Mutations in a nanobody modeled against a bacterial antibiotic biosynthesis monooxygenase

Target sequence: MIHVTATAYIVKGRRQEFIREFNANIPNVLTEKGCIQYIPTVDLVSGIERQIPPEEDTVVIIEQWKTIEDLEKHLVAPHMLEYRERVKDLVRSAELRITTSQLNSENA

Starting nanobody: QVQLVESGGGLVQAGGSLRLSCAASGSTSKPDVMGWYRQAPGKQRELVAAITNLGYKYYADSVKGRFTLSRDNAKNTVYLQMNSLKPEDTAVYYCNVWGSNTYWGQGTQVTVSS

Predicted complex (target, then binder):
């Protein structure tokens, strides 16, 4: 079980345009083998002290994949390569944090 | 800043081979995906082949079995070996990298004569 937190840093003022393009691709991603979760999120102002400061031009994508191989196939899927072309001028940069589950499967 | 330098295009007879290269410079980070697109006159740009940072490879159906991607990590370069070339492979071939940012090469012309 692979968890991905992908942080996209968006060109100022174009976050809603990015989210629209991202959502248009979600149906394609959800048909991929091993895709469990693929959700675009934005910072919520919570008031919780330990929350890092919210950022206006950031989208955090919350992903879950069955295997690392499934994630690798996702990165080169035809719809992902087409999606990247559509958003190329909207994204300044992006970061991935890739983690593996430490949950005991008996308790899941 | 990442700069992409493409080379290896040219004129070749049908059934021949060419090897395209794309050297990435200006960054120490590996991109998530490197690949090749092509655009023939009057047609839309299409994906040809792509490789992930960990080595998973994708090929378009039209080139599968004829084209091979490889990577030389020491030179930060990807290669597209194109065998059994056909006239319909004639296009400008563009190198592309995707990761924290997206970069495109200037393109290299491939012409396959019958």
């Amino acid at each position: 079980m692979i968890h991905v937190t992908a942080t996209a840093y968006i060109v100022k003022g174009r976050r809603q345009e990015f989210i629209r393009e991202f959502n248009a691709n979600i149906p394609n991603v959800l048909t991929e083998k091993g895709c469990i979760q693929y959700i675009p999120t934005v910072d919520l102002v919570s008031g919780i002290e330990r929350q890092i400061p919210p950022e206006e031009d950031t989208v955090v994508i919350i992903e879950q994949w069955k295997t690392i191989e499934d994630l690798e196939k996702h990165l080169v899927a035809p719809h992902m390569l087409e999606y990247r072309e559509r958003v190329k001028d909207l994204v300044r940069s992006a970061e991935l944090r890739i983690t593996t589950s430490q949950l005991n499967s008996e308790n899941a | 800043q990442v700069q992409l330098v493409e080379s290896g295009g040219g004129l070749v007879q049908a059934g021949g081979s060419l090897r395209l290269s794309c050297a990435a410079s200006g960054s120490t980070s590996k991109p998530d995906v490197m690949g090749w697109y092509r655009q023939a006159p009057g047609k839309q740009r299409e994906l040809v082949a792509a490789i992930t940072n960990l080595g998973y490879k994708y090929y378009a159906d039209s080139v599968k079995g004829r084209f091979t991607l490889s990577r030389d990590n020491a030179k930060n370069t990807v290669y597209l070996q194109m065998n059994s070339l056909k006239p319909e492979d004639t296009a400008v071939y563009y190198c592309n990298v995707w990761g924290s940012n997206t970069y495109w090469g200037q393109g290299t012309q491939v012409t396959v004569s019958s």

The target site comprised a helical surface from Glu69 to Lys88 and strand residues Tyr9 and Arg92 to Glu95. All structures and binding effects were computed, and none was tested experimentally. Numbering is sequential along each chain, not by antibody convention. The starting nanobody, the initial working design, could not be placed reliably on the target.

1. Y58N+S100R had a strongly favorable predicted effect on binding and became the working design. In the pose that emerged, CDR2 Asn58 hydrogen-bonded to the target's Val76 backbone and lay against Val76 and Pro78. CDR3 Arg100 paired backbones with target Ala94 and formed a salt bridge with Glu95, plausibly anchoring the loop to the strand.

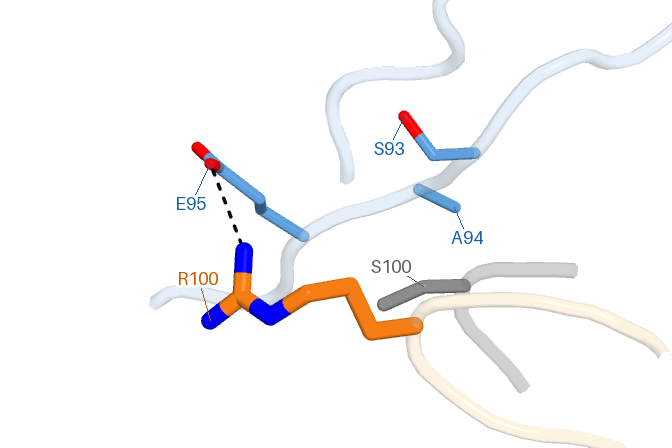
S100R near target Ser93, Ala94 and Glu95, with the old side chain gray, the new one orange and target residues blue. Throughout, dashed lines are the polar contacts of just the one model drawn; the text counts only contacts that most of the models share.

2. The V33Q+R100Y mutant's predicted grip was far looser, and its pose was uncertain. CDR1 Val33 had rested on target Leu75 and Val76, a nonpolar patch probably ill suited to glutamine, while tyrosine lacked the charge to pair with target Glu95.

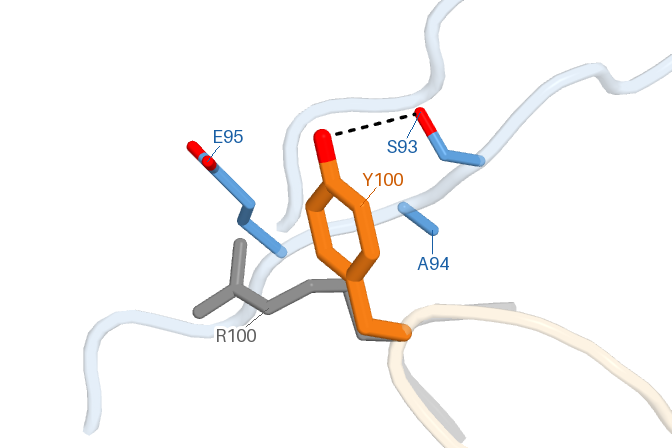
R100Y near target Ser93, Ala94 and Glu95.

3. Adding L54Y+N58S+G99I+R100L to the working design sharply loosened its predicted grip. No reliable pose remained. Removing both side chains gained in mutant 1 was a plausible cause, although the bulkier residues at binder positions 54 and 99 could also have contributed.

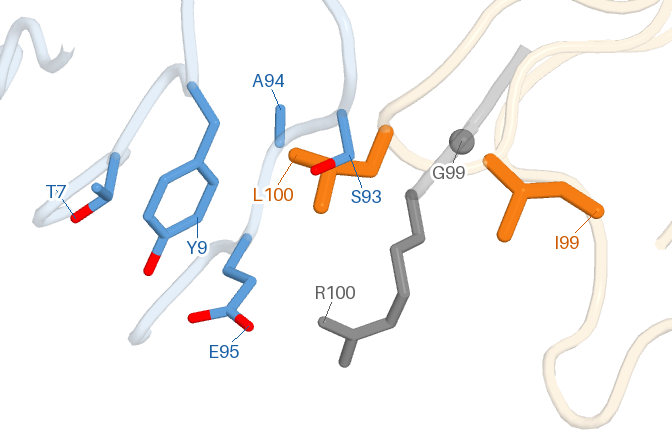
R100L and G99I, overlaid on the earlier design's pose, near target Tyr9, Ala94 and Glu95.

4. The computed effect of Y56L+N58I was strongly unfavorable, with no dependable pose. The ring of CDR2 Tyr56 had spanned target Glu69, Glu72 and Lys73. Leucine offered a smaller surface, and isoleucine could not reproduce Asn58's side-chain hydrogen bonding.

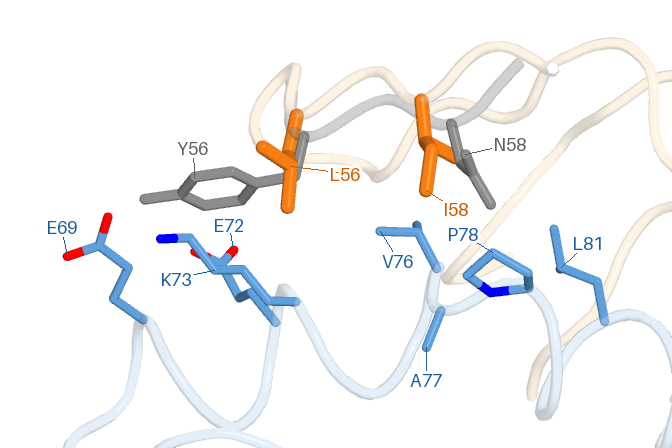
Y56L and N58I near target Glu69, Glu72, Lys73, Val76 and Pro78.

5. The V33F+N58V mutant was predicted to hold much more weakly and could not be positioned with confidence. Phenylalanine may have crowded target Leu75 and Val76, while valine removed the binder's amide beside the Val76 backbone.

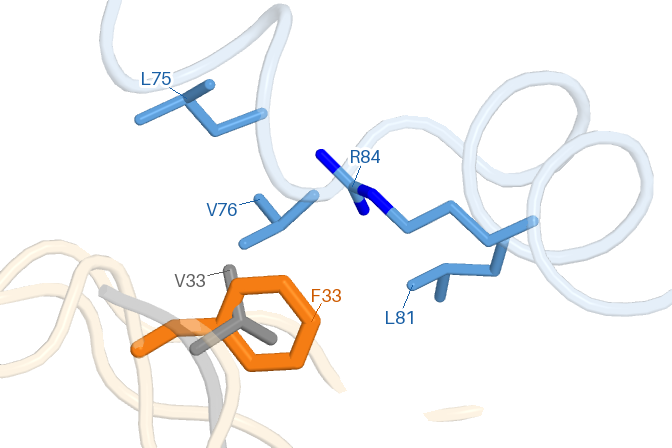
V33F near target Leu75, Val76, Leu81 and Arg84.

6. Introducing N53R+N101H improved the predicted grip, and both were carried forward. CDR3 Asn101 had only grazed target Arg92 and Ser93, whereas His101 hydrogen-bonded to the Arg92 backbone and packed on Ser93. CDR2 Arg53, like the asparagine before it, just brushed target Glu72, and binder Tyr37 lost a hydrogen bond to the target's Leu81 backbone. The contacts therefore pointed to histidine, though it was not tested alone.

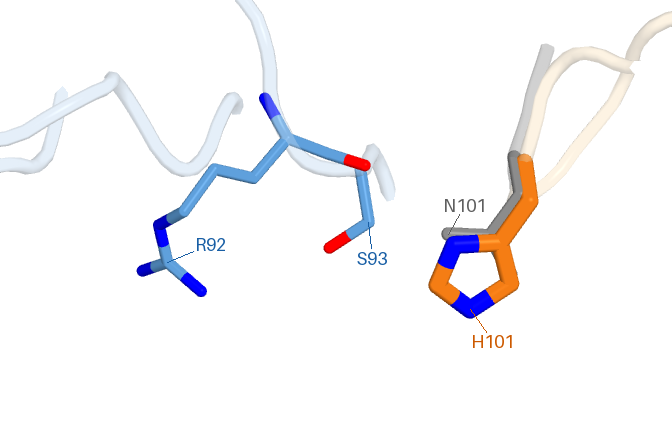
N101H near target Arg92 and Ser93.

7. V33M+N96D was unfavorable for predicted binding. Binder Met33 kept target Val76 and reached Leu81 and Arg84, but gave up Leu75. CDR3 Asn96 had skimmed target Arg84, whereas aspartate sat near Glu85, where like charges probably repelled.

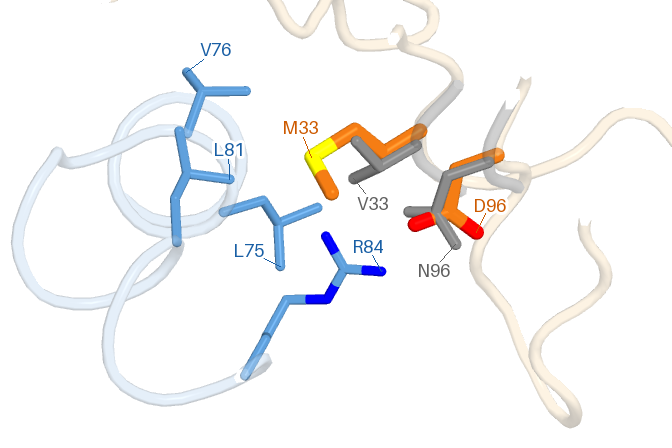
V33M and N96D near target Leu75, Val76, Leu81 and Arg84.

8. The W98L+H101R mutant's modeled grip was about the same, and the working design was retained. CDR3 Leu98 lay on target Arg84 as tryptophan had, suggesting that a large ring was unnecessary. Binder Arg101 stayed against target Ser93 but lost the hydrogen bond to Arg92.

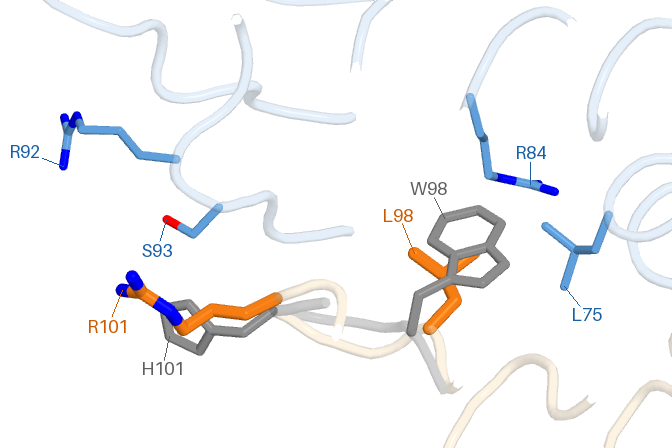
H101R and W98L near target Arg84, Arg92 and Ser93.

9. Adding D32F+N58I greatly weakened predicted binding. CDR1 Asp32 had scarcely reached target Leu75, and phenylalanine instead met target Leu96. Binder Ile58 kept target Val76 and Pro78 but lost the hydrogen bond and a contact with Leu81. Binder Ala50 also left Leu81, and Tyr56 traded target Glu69 for Val76, suggesting that CDR2 had shifted.

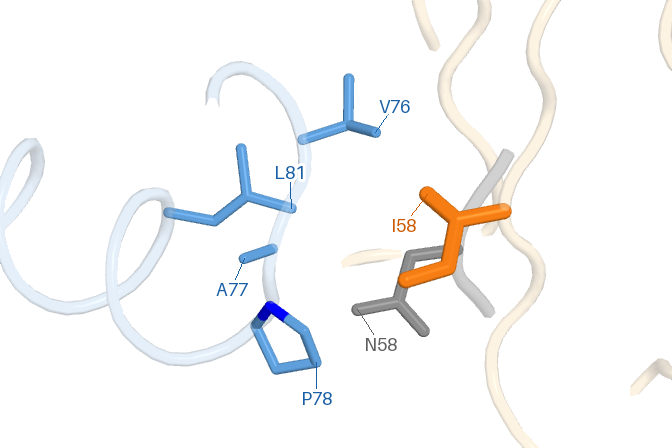
N58I near target Val76, Ala77, Pro78 and Leu81.

10. The predicted effect of R53T+Y56K was markedly unfavorable. Binder Lys56 gained a salt bridge with target Glu69 but lay close to Lys73, whose like charge may have offset it. Binder Thr53 made no lasting contact, and Thr52 came away from target Val76.

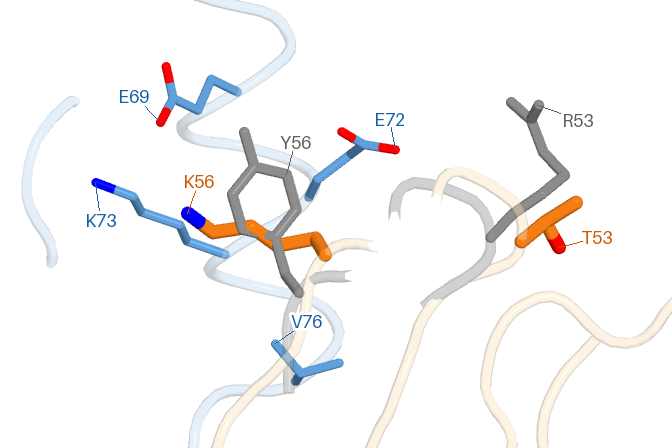
Y56K and R53T near target Glu69, Glu72, Lys73 and Val76.

11. The D32N+T52S+Y56F+G99A mutant had a far looser predicted grip. Binder Phe56 preserved tyrosine's packing, Ser52 kept threonine's hydrogen bond to target Glu72, and Arg53 gained a salt bridge and backbone hydrogen bond there. Binder Ser52 and Asn58 lost their packing on target Val76, and Asn32 and Ala99 made no stable contact. These small changes did not explain so large a decline.

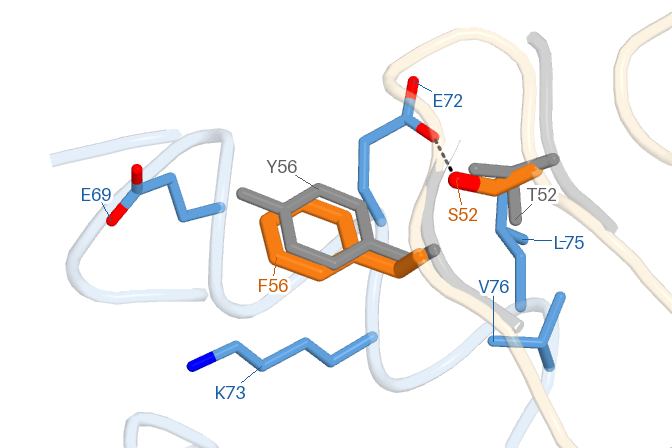
Y56F and T52S near target Glu69, Glu72, Lys73 and Val76.

12. Introducing V33Y+R100A severely loosened the modeled grip and left the pose unresolved. As in mutant 2, binder position 33 grew beside target Leu75 and Val76 while the charge facing Glu95 was removed, so the two effects could not be separated.

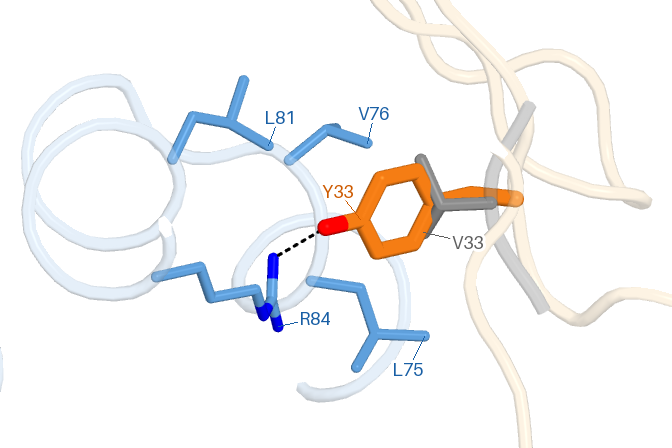
V33Y near target Leu75, Val76, Leu81 and Arg84.

13. A50L+L54Y+N58S+W98Y was highly unfavorable for predicted binding. Binder Leu50 added target Val76 to alanine's Leu81 contact, Tyr54 packed on Glu72 as leucine had, and Tyr98 gained a hydrogen bond to Arg84. However, binder Ser58 lost its predecessor's hydrogen bond and its contacts with target Pro78 and Leu81, and Tyr56 left Glu69. These losses may have outweighed the gains.

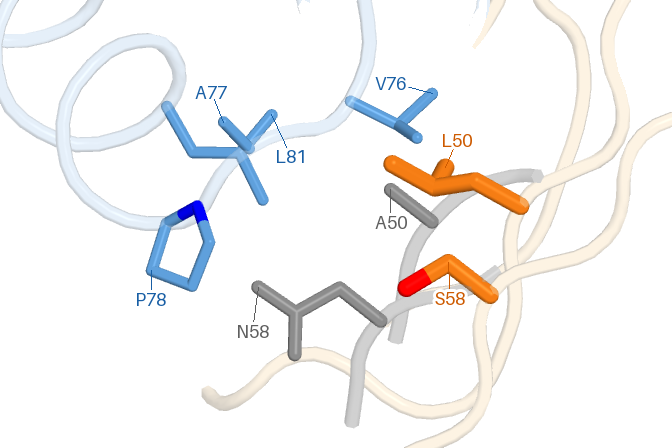
N58S and A50L near target Val76, Pro78 and Leu81.

14. The L54S+Y56K mutant was predicted to grip less tightly. Binder Ser54 hydrogen-bonded to target Glu72, and Lys56 formed a salt bridge with it, but both stopped packing against it and the Glu69 contact disappeared. Despite new contacts elsewhere, including binder Trp104 on target Lys88, polar bonds apparently did not replace broad coverage of the helix.

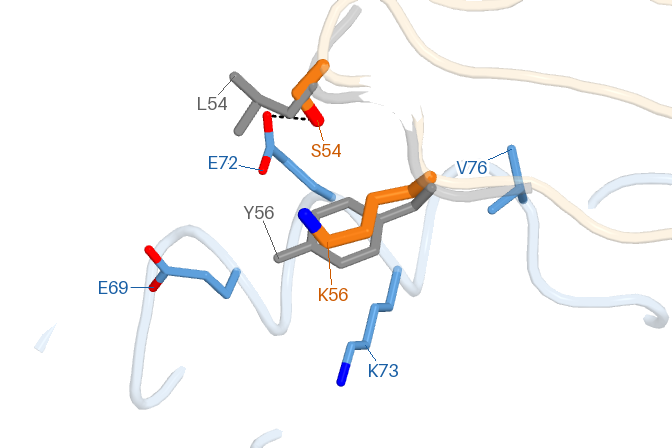
Y56K and L54S near target Glu69, Glu72 and Lys73.

15. Adding D32L+L54F greatly reduced the predicted grip, and no trustworthy pose was found. Binder Asp32 had been peripheral and Leu54 had rested on target Glu72. A ring may have fitted poorly there, but the earlier contacts offered no clear explanation.

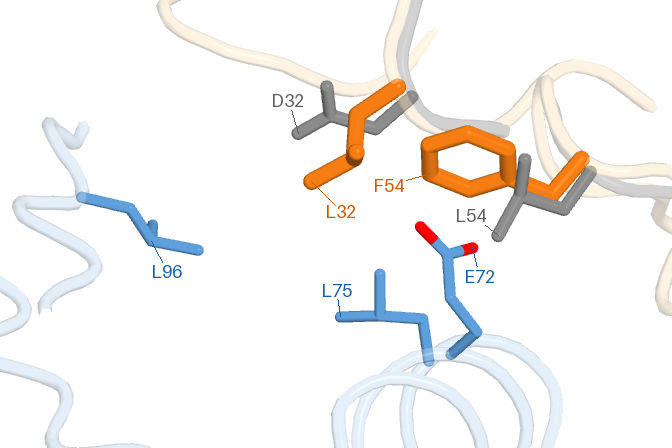
L54F and D32L near target Glu72, Leu75 and Leu96.

16. The computed effect of T52R+R100F was strongly unfavorable, with the binder's position undetermined. CDR2 Thr52 had sat against target Glu72 and Val76, probably leaving little room for arginine. Phenylalanine also removed the positive charge opposite target Glu95.

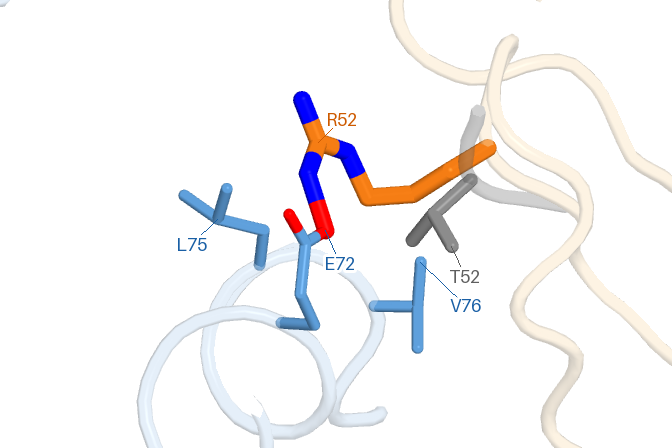
T52R near target Glu72, Leu75 and Val76.

17. The T52K+Y56A mutant's expected grip was far weaker, again without a settled pose. Lysine replaced the compact hydroxyl-bearing side chain bonded to target Glu72, and alanine removed the ring covering Glu69, Glu72 and Lys73.

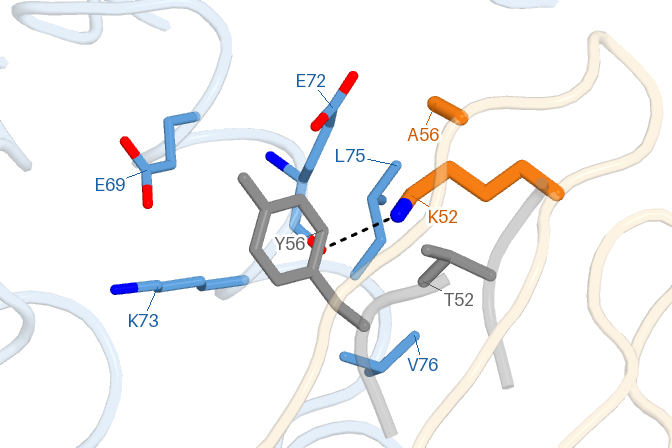
T52K and Y56A near target Glu69, Glu72, Lys73 and Val76.

18. Introducing K30P+T52S+W98L+G99L tightened the predicted grip and gave a new working design. Binder Ser52 kept the hydrogen bond to target Glu72, Arg53 gained a salt bridge and backbone hydrogen bond there, and Leu98 stayed on Arg84. Binder Ser52 and Asn58 no longer packed on target Val76. Similar changes had accompanied the decline in mutant 11, so they did not explain the gain. Binder Pro30 and Leu99 made no persistent contact but might have stabilized their loops.

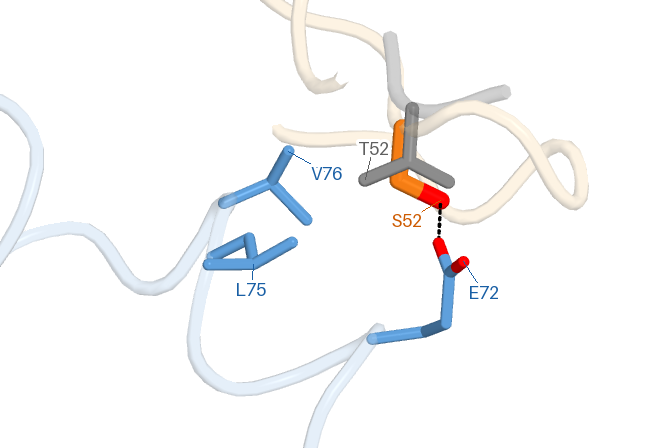
T52S near target Glu72, Leu75 and Val76.

Mutant 18 was the best overall, with a confidently modeled interface and far better predicted binding than the start. It carried K30P+T52S+N53R+Y58N+W98L+G99L+S100R+N101H.

Final sequence: QVQLVESGGGLVQAGGSLRLSCAASGSTSPPDVMGWYRQAPGKQRELVAAISRLGYKNYADSVKGRFTLSRDNAKNTVYLQMNSLKPEDTAVYYCNVLLRHTYWGQGTQVTVSS

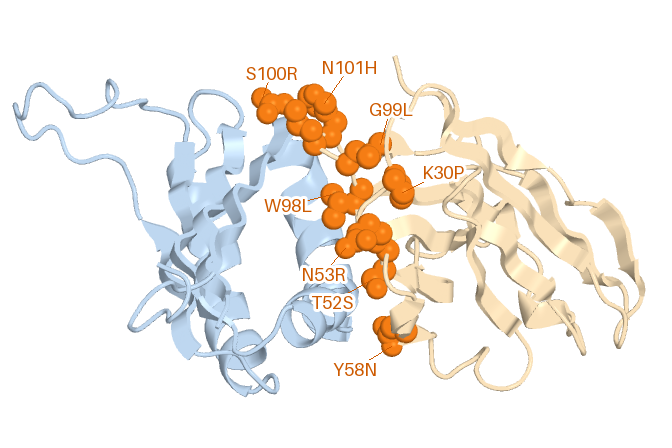
The final complex, with the target pale blue, the binder pale orange and side chains differing from the start as orange spheres.

Because mutations were always combined, preferences at single positions remained inferences. Along the target strand, the predictions favored binder Arg100, pairing with the Ala94 backbone and Glu95, and His101 against Arg92 and Ser93, where arginine appeared tolerable. Around target Glu72, they favored a small hydroxyl side chain at binder position 52, with Arg53, Leu54 and a Tyr56 ring extending over Glu69 and Lys73.

On the nonpolar surface, they favored compact binder Val33 against target Leu75 and Val76, and Leu47 and Ala50 against Leu81. Binder Asn58 was preferred beside target Pro78 and Leu81, although its early hydrogen bond was absent from the final model. Binder Leu98 sufficed on target Arg84, and framework Arg45 paired with Glu85.

The predictions argued against removing the binder's charge at 100, replacing Asn58 or Tyr56, enlarging position 33, putting long basic side chains at 52 or rings at 54, and placing an acidic residue near target Glu85.